The starting design was an antibody Fv directed at an enoyl-ACP reductase-like protein from Nocardia, possibly a single domain of it.

Target: MTTMRGVCEHTEGKHFTVNAIDPGAGLRRAFDGKLFEEVPPFTVLGAQIQAPDLDALHGACTFTGTVGPQQLSMVFDSATRISGHIVPALDREWALAGEGYWRAEF

Starting design: VH: EVQLVESGGGLVQPGGSLRLSCATSGFTFSKYSMSWVRQAPGKGLVWIGEVEPDGSKINYTPSLKDQFTISRDNAKNTLYLQMNSLRAEDTAVYYCTRTRGEDDHSFDGQLAYWGQGTLVTVSS VL: DIQMTQSPSSLSASVGDRVTITCRASQDILVFLNWYQQKPGKAPKLLIYYAKLLQSGVPSRFSGSGSGTDFTFTISSLQPEDIATYYCQQDVAYPWTFGQGTKLEIK

The predicted pose of the binder on its target:
Amino acid sequence: MTTMRGVCEHTEGKHFTVNAIDPGAGLRRAFDGKLFEEVPPFTVLGAQIQAPDLDALHGACTFTGTVGPQQLSMVFDSATRISGHIVPALDREWALAGEGYWRAEF
Amino acid sequence: EVQLVESGGGLVQPGGSLRLSCATSGFTFSKYSMSWVRQAPGKGLVWIGEVEPDGSKINYTPSLKDQFTISRDNAKNTLYLQMNSLRAEDTAVYYCTRTRGEDDHSFDGQLAYWGQGTLVTVSS
Amino acid sequence: DIQMTQSPSSLSASVGDRVTITCRASQDILVFLNWYQQKPGKAPKLLIYYAKLLQSGVPSRFSGSGSGTDFTFTISSLQPEDIATYYCQQDVAYPWTFGQGTKLEIK
Repeated sequence: MTTMRGVCEHTEGKHFTVNAIDPGAGLRRAFDGKLFEEVPPFTVLGAQIQAPDLDALHGACTFTGTVGPQQLSMVFDSATRISGHIVPALDREWALAGEGYWRAEF
Repeated sequence: EVQLVESGGGLVQPGGSLRLSCATSGFTFSKYSMSWVRQAPGKGLVWIGEVEPDGSKINYTPSLKDQFTISRDNAKNTLYLQMNSLRAEDTAVYYCTRTRGEDDHSFDGQLAYWGQGTLVTVSS
Repeated sequence: DIQMTQSPSSLSASVGDRVTITCRASQDILVFLNWYQQKPGKAPKLLIYYAKLLQSGVPSRFSGSGSGTDFTFTISSLQPEDIATYYCQQDVAYPWTFGQGTKLEIK
């Protein structure tokens, strides 16, 4: 089990990103992805990322989950989970689904 | 209203020991991590350590770990700091702090609530 | 340990001035940076968390920005009651550490 802290962002269109860090281990990971359906913009500034191992944070992944009214909850096909409080709050719960790519960063 | 009230400060000789208490009210104490922070006169803030809600895990600034012990009594809604082998450089105001959010959300070292502090003076 | 370095150590400004304080982390902390205000003789007060979000009850003249290693705290129009020492603090990793502080005085 690897736990990281991060930031999730969806500001326009279907683009969705995660930046994750574990400073104790000197690790950084980034996810660049797209949503299959549009949802309202949101950010998670204090995301918790829980992965089975570091290999789960590498390569192509799909994900499903929910966002709103106040929280993000999502899971990747690798069993990685991301959760956190969103800003701004949304008017209701929205379904999330999409795909993208995890990579290591410095 | 969230209240944190430190007590137990005072004058102590070098090599001595002192136990500080922080009485809390206005929130469910057992749901929050609590920290101690100190500030020497005219100096900056130094985080001493944090105890998790159930008391099972305590995190310390490493250089202070051998000298200070943090504990909590959830039945009494009270946080404690045991200080041993005190030296002149331990002279400071000691603050009790609580995090902004509950421990069951995002990881959180945002120290949103502070007591008014208790002064510890280590002098002959 | 992650070291936090503030600049400047002190400054004087006039009422109405825009005031900027910077904070640099010794390694990447993403947005896990908080700003505190400490008025003389008082306990610190949390102003900003996650680098840019205002704590409840904090006036809108206070703002924060930055990510990674370089962060900025701004008072858009200085008021007399803003005389204080300001601290940044990271909470990404234990031990949580503070900057050395910036003492702000009014001319």

Residues are numbered sequentially along each chain, not by an antibody scheme. All structures and binding outcomes here were computed, and none was tested experimentally.

The light chain made most of the interface. In CDR-L1, D28 formed a salt bridge with target R28, L30 lay against target I21, V31 met target V7, and F32 covered target R5, G6 and G46. Light-chain Y50, K52 and L53 gathered around target L45, while V92 and A93 rested on target P23. Heavy-chain F107 and light-chain D91 each made a backbone hydrogen bond to target R5. This design was the first reference, meaning the best so far, on which each step was built.

## Step 1

Introduced together, heavy-chain S106V and light-chain L30V and F32W were roughly neutral for predicted binding. V106 gained contact with target T3, and V30 still met target I21. The larger W32 ring reached target V7 and I21 and hydrogen-bonded to the target L45 backbone. These additions brought no clear benefit, and the reference stayed.

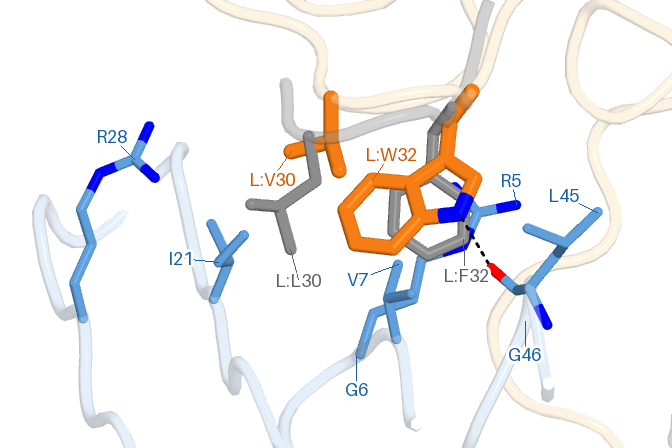
Light-chain F32W and L30V, with old side chains gray, new ones orange, and target residues including R5, I21 and L45 blue. In every panel, a dashed line is a polar contact in that particular model; a bond that most other predictions lack is treated as absent in the text.

## Step 2

It seemed that heavy-chain F107Y with light-chain L30I and F32S left predicted affinity far lower. No reliable pose emerged, so contacts could not explain the drop. Altering both rings that lay against target R5 may have been too much at once.

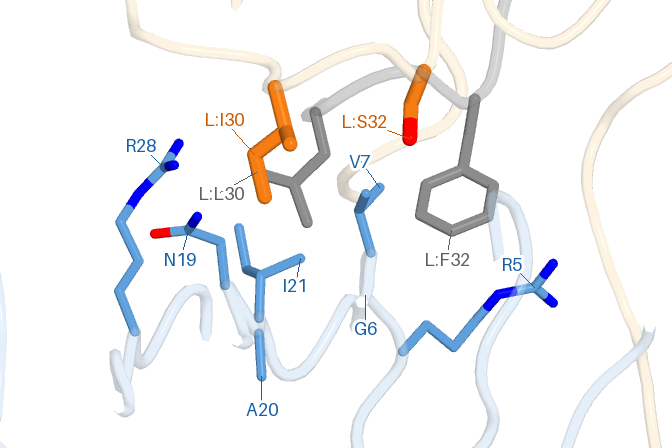
Light-chain L30I and F32S with target R5, G6, V7 and I21.

## Step 3

The light-chain L30I, F32Y and Y50L form was predicted to perform far worse than the reference. It could not be placed dependably on the target. Removing the Y50 ring from target L45 and G46 was one possible cause.

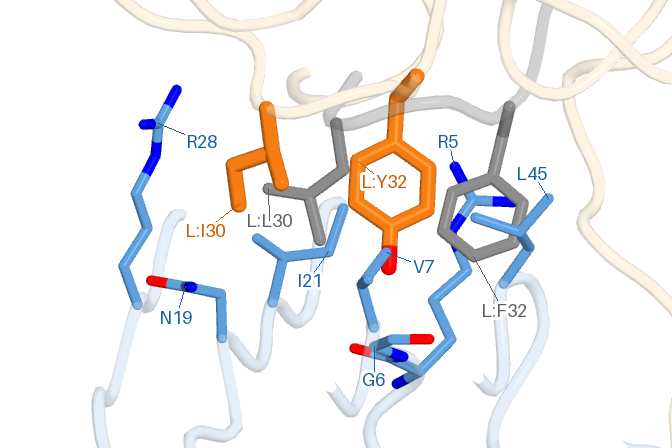
Light-chain F32Y and L30I beside target R5, I21 and L45.

## Step 4

In this binder, light-chain F32Q and L53Y were about neutral for modelled binding. Q32 only grazed the patch that phenylalanine had covered, while Y53 kept target L45 and added V87. Heavy-chain E102 and F107 picked up target H85 and Q48, respectively, so gains perhaps balanced losses. Neither mutation was kept.

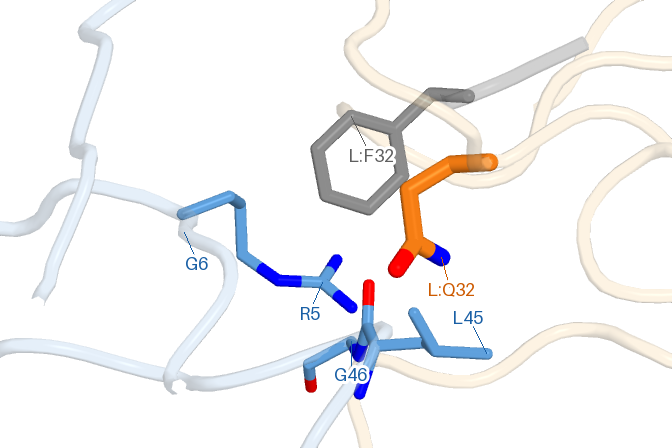
Light-chain F32Q with target R5, G6, L45 and G46.

## Step 5

Light-chain L30Y and Y50L appeared to leave computed affinity much lower. No trustworthy pose was available to interpret. Y50L was shared with step 3, which made it a suspect, although tyrosine could also have crowded the site beside target I21.

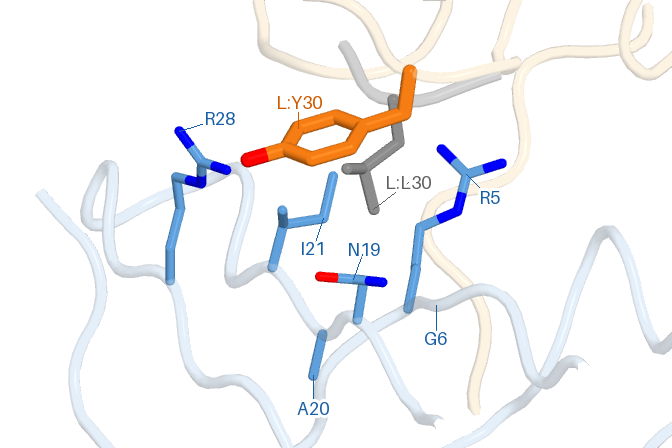
Light-chain L30Y near target N19, A20, I21 and R28.

## Step 6

Against the target, the form with heavy-chain S106H and light-chain D28K and F32M was predicted to do worse than the reference. K28 replaced the salt bridge with a positive charge beside target R28, a likely source of repulsion. M32 lost target G6, H106 found no stable partner, and heavy-chain F107 lost its hydrogen bond to target R5.

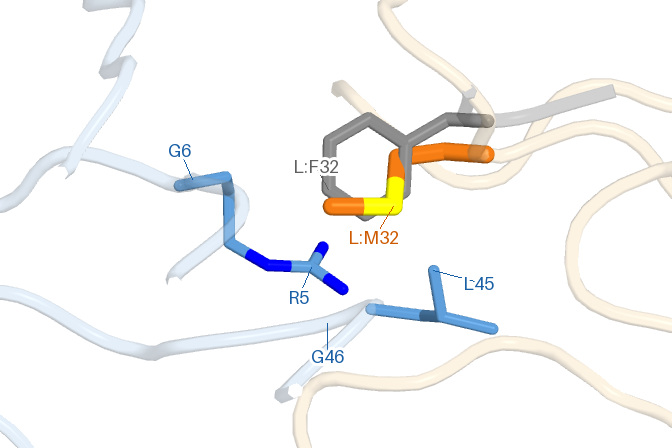
Light-chain F32M with target R5, G6, L45 and G46.

## Step 7

Combined, heavy-chain F107W and light-chain L30G and F32L were a large setback for predicted binding. The pose was too uncertain to show why. Glycine removed the side chain that had rested on target I21, and tryptophan may have been too bulky near target R5.

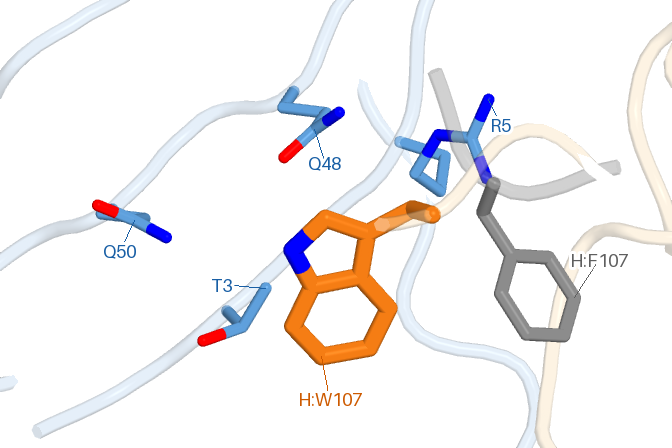
Heavy-chain F107W with target T3, R5, Q48 and Q50.

## Step 8

It seemed that heavy-chain G109M and light-chain L53P left predicted affinity higher. M109 brushed target R5, where glycine had made no lasting contact, and P53 preserved the contact with target L45. Heavy-chain F107 gained target Q48, while light-chain K52 let go of target L45. These modest changes did not fully explain the gain, though both mutations may have stiffened their loops. This design became the reference.

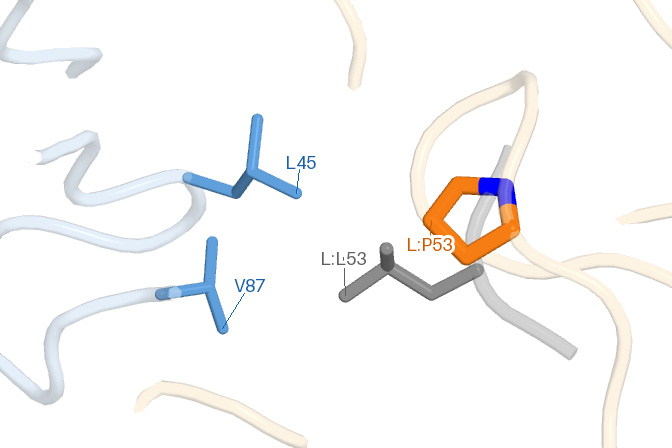
Light-chain L53P beside target L45 and V87.

## Step 9

The light-chain D28P and I29Q form performed worse than the new reference in the predictions. P28 offered target R28 a backbone hydrogen bond in place of the salt bridge, and Q29 lost a faint contact with target I21. Light-chain V92 and A93 also left target P23. Losing the charge pair plausibly contributed.

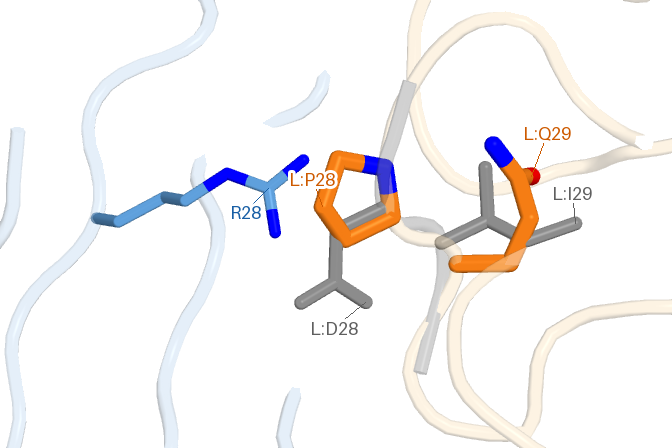
Light-chain D28P and I29Q near target R28, with the old binder laid onto the new pose.

## Step 10

Introduced into this binder, light-chain Q27K, F32N and D91L were a major setback for computed binding. None of the new residues held a stable contact. F32 had covered target R5 and G6, and D91 had offered a negative charge near that arginine, so the loss probably centered there.

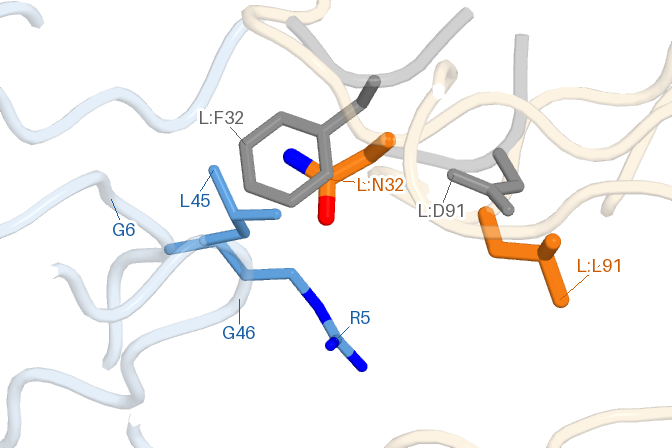
Light-chain F32N and D91L with target R5, G6, L45 and G46.

## Step 11

Heavy-chain F107S and light-chain Y50M appeared to leave modelled affinity far lower. The pose shifted, and S107 added hydrogen bonds to the backbone of target G46 and A47. M50 kept target L45 but lost G46. A flat ring can lie closely over glycine, which a flexible methionine may have failed to reproduce.

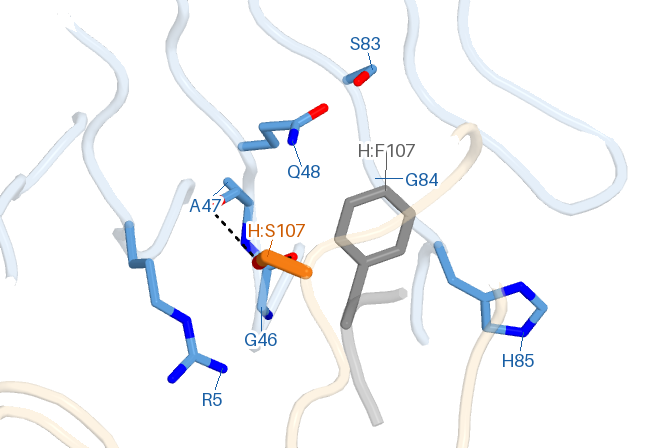
Heavy-chain F107S with target R5, G46, A47 and Q48.

## Step 12

The form carrying heavy-chain F107L and light-chain D28W and Y50G was predicted to fall far below the reference. L107 only skimmed target R5 and G46, and G50 lost its hold on the target. W28 lay against target I21 and R28 but could not form a salt bridge. Three anchors weakened together, so none could be blamed alone.

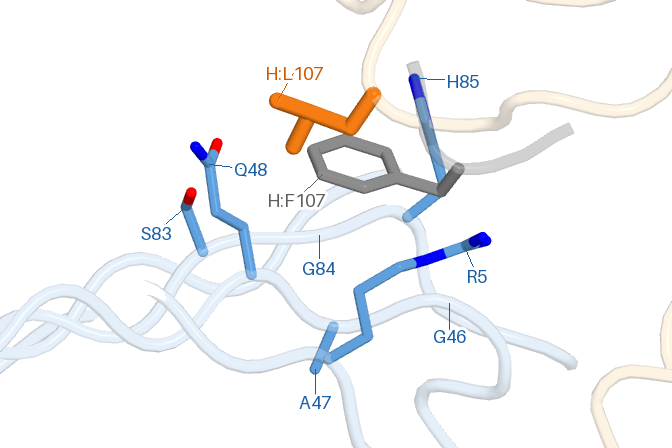
Heavy-chain F107L with target R5, G46, Q48 and H85.

## Step 13

Together, light-chain D28L, L30W and F32Q were a severe setback for expected binding. W30 spread across target N19, A20, I21 and R28, but the salt bridge disappeared and Q32 no longer covered target R5 and G6. Because F32Q had been tolerated in step 4, the other mutations or the combination seemed likelier causes.

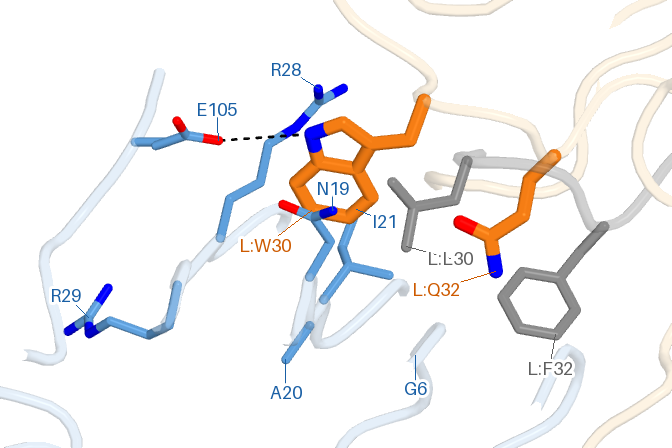
Light-chain L30W and F32Q with target G6, N19, I21 and R28.

## Step 14

It seemed that heavy-chain H105I with light-chain F32L and A93V left predicted affinity higher. I105 traded a glancing contact with target Q48 for faint ones with Q71, G84 and H85. L32 kept only target R5, but neighboring L30 extended onto target G6 and V7, and V93 added target I21. Better nonpolar coverage may have offset the missing ring. All three mutations entered the reference.

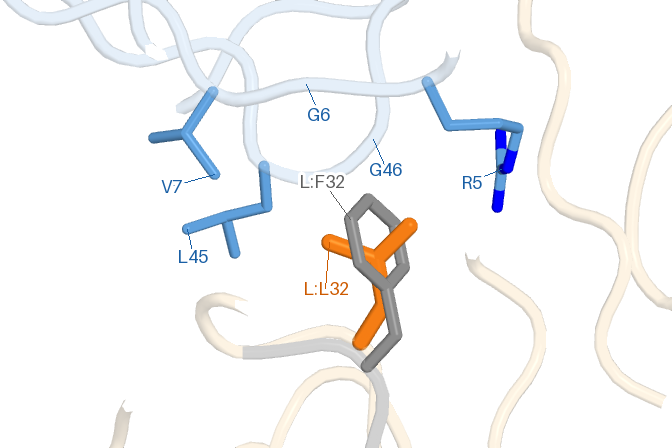
Light-chain F32L with target R5, G6, V7, L45 and G46.

## Step 15

Against the target, the form with heavy-chain F107L and light-chain L30I and L32F was predicted to outperform the reference. The restored F32 covered target R5, G6 and V7, while I30 held target V7 and N19 through I21. L107 gave up target S83 and G84, kept its bond to R5 and added a backbone-to-backbone bond with G46. Heavy-chain D103 and D104 gained hydrogen bonds to target H85 and Q48, respectively, perhaps because the smaller leucine let CDR-H3 settle.

This became the reference. F107L and L30I had both appeared in earlier losses, suggesting that their surroundings mattered.

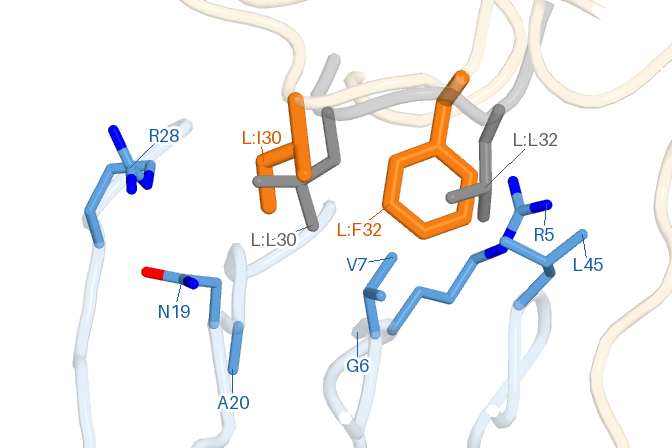
Light-chain L30I and L32F with target R5, G6, V7, N19 and A20.

## Step 16

In this binder, light-chain V31T, Y50T and V93F were a large setback for predicted binding. F93 added target I21 to its contact with G26, and T31 remained peripheral. T50 kept target L45 but lost G46, again pointing toward the missing tyrosine ring. The reference stayed.

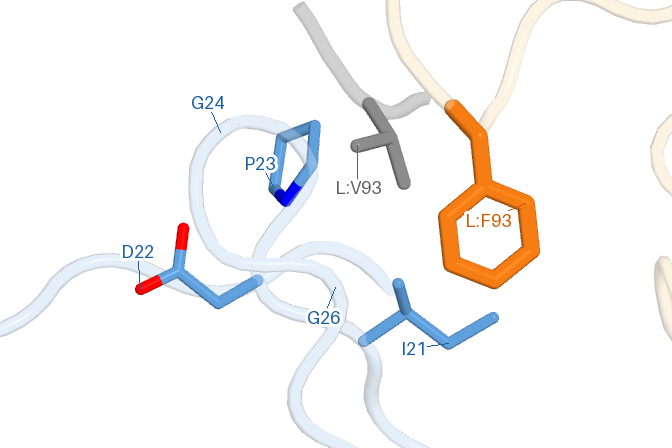
Light-chain V93F with target I21, P23 and G26.

## What the target favored

The best design came from step 15 and was predicted to bind far better than the start. It carried heavy-chain H105I, F107L and G109M and light-chain L30I, L53P and A93V.

Final design: VH: EVQLVESGGGLVQPGGSLRLSCATSGFTFSKYSMSWVRQAPGKGLVWIGEVEPDGSKINYTPSLKDQFTISRDNAKNTLYLQMNSLRAEDTAVYYCTRTRGEDDISLDMQLAYWGQGTLVTVSS VL: DIQMTQSPSSLSASVGDRVTITCRASQDIIVFLNWYQQKPGKAPKLLIYYAKPLQSGVPSRFSGSGSGTDFTFTISSLQPEDIATYYCQQDVVYPWTFGQGTKLEIK

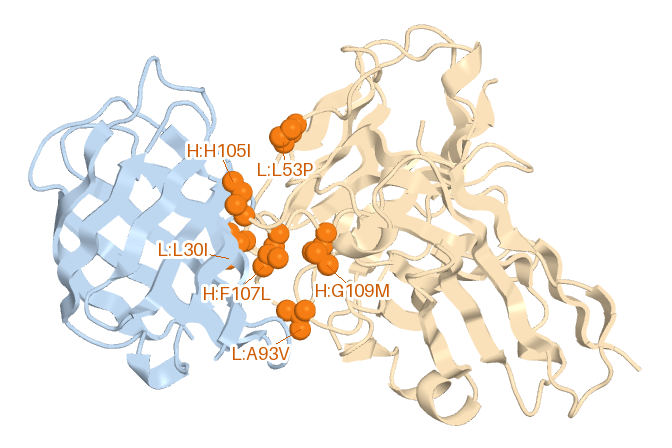
The final complex, with the target pale blue, the binder pale orange, and side chains that differ from the start as orange spheres.

Every step combined mutations, so preferences at single positions remained inferences. The predictions most consistently favored an acidic light-chain D28 opposite target R28 and an aromatic light-chain Y50 over target L45 and G46. Every design that replaced either fared worse.

They also favored surrounding target R5 with nonpolar side chains, including heavy-chain L107 and M109 and light-chain F32, while light-chain D91 paired with its charge. Light-chain position 32 tolerated some alternatives, and position 30 suited a branched aliphatic residue against target I21. In the best design, heavy-chain D103 and I105 engaged target H85, and light-chain V93 and Y94 met target G26 and P23.

The predictions argued against a positive charge facing target R28 and against stripping partners from target R5. More tentatively, they disfavored glycine or bulky rings at light-chain position 30, and serine, tyrosine or tryptophan at heavy-chain position 107.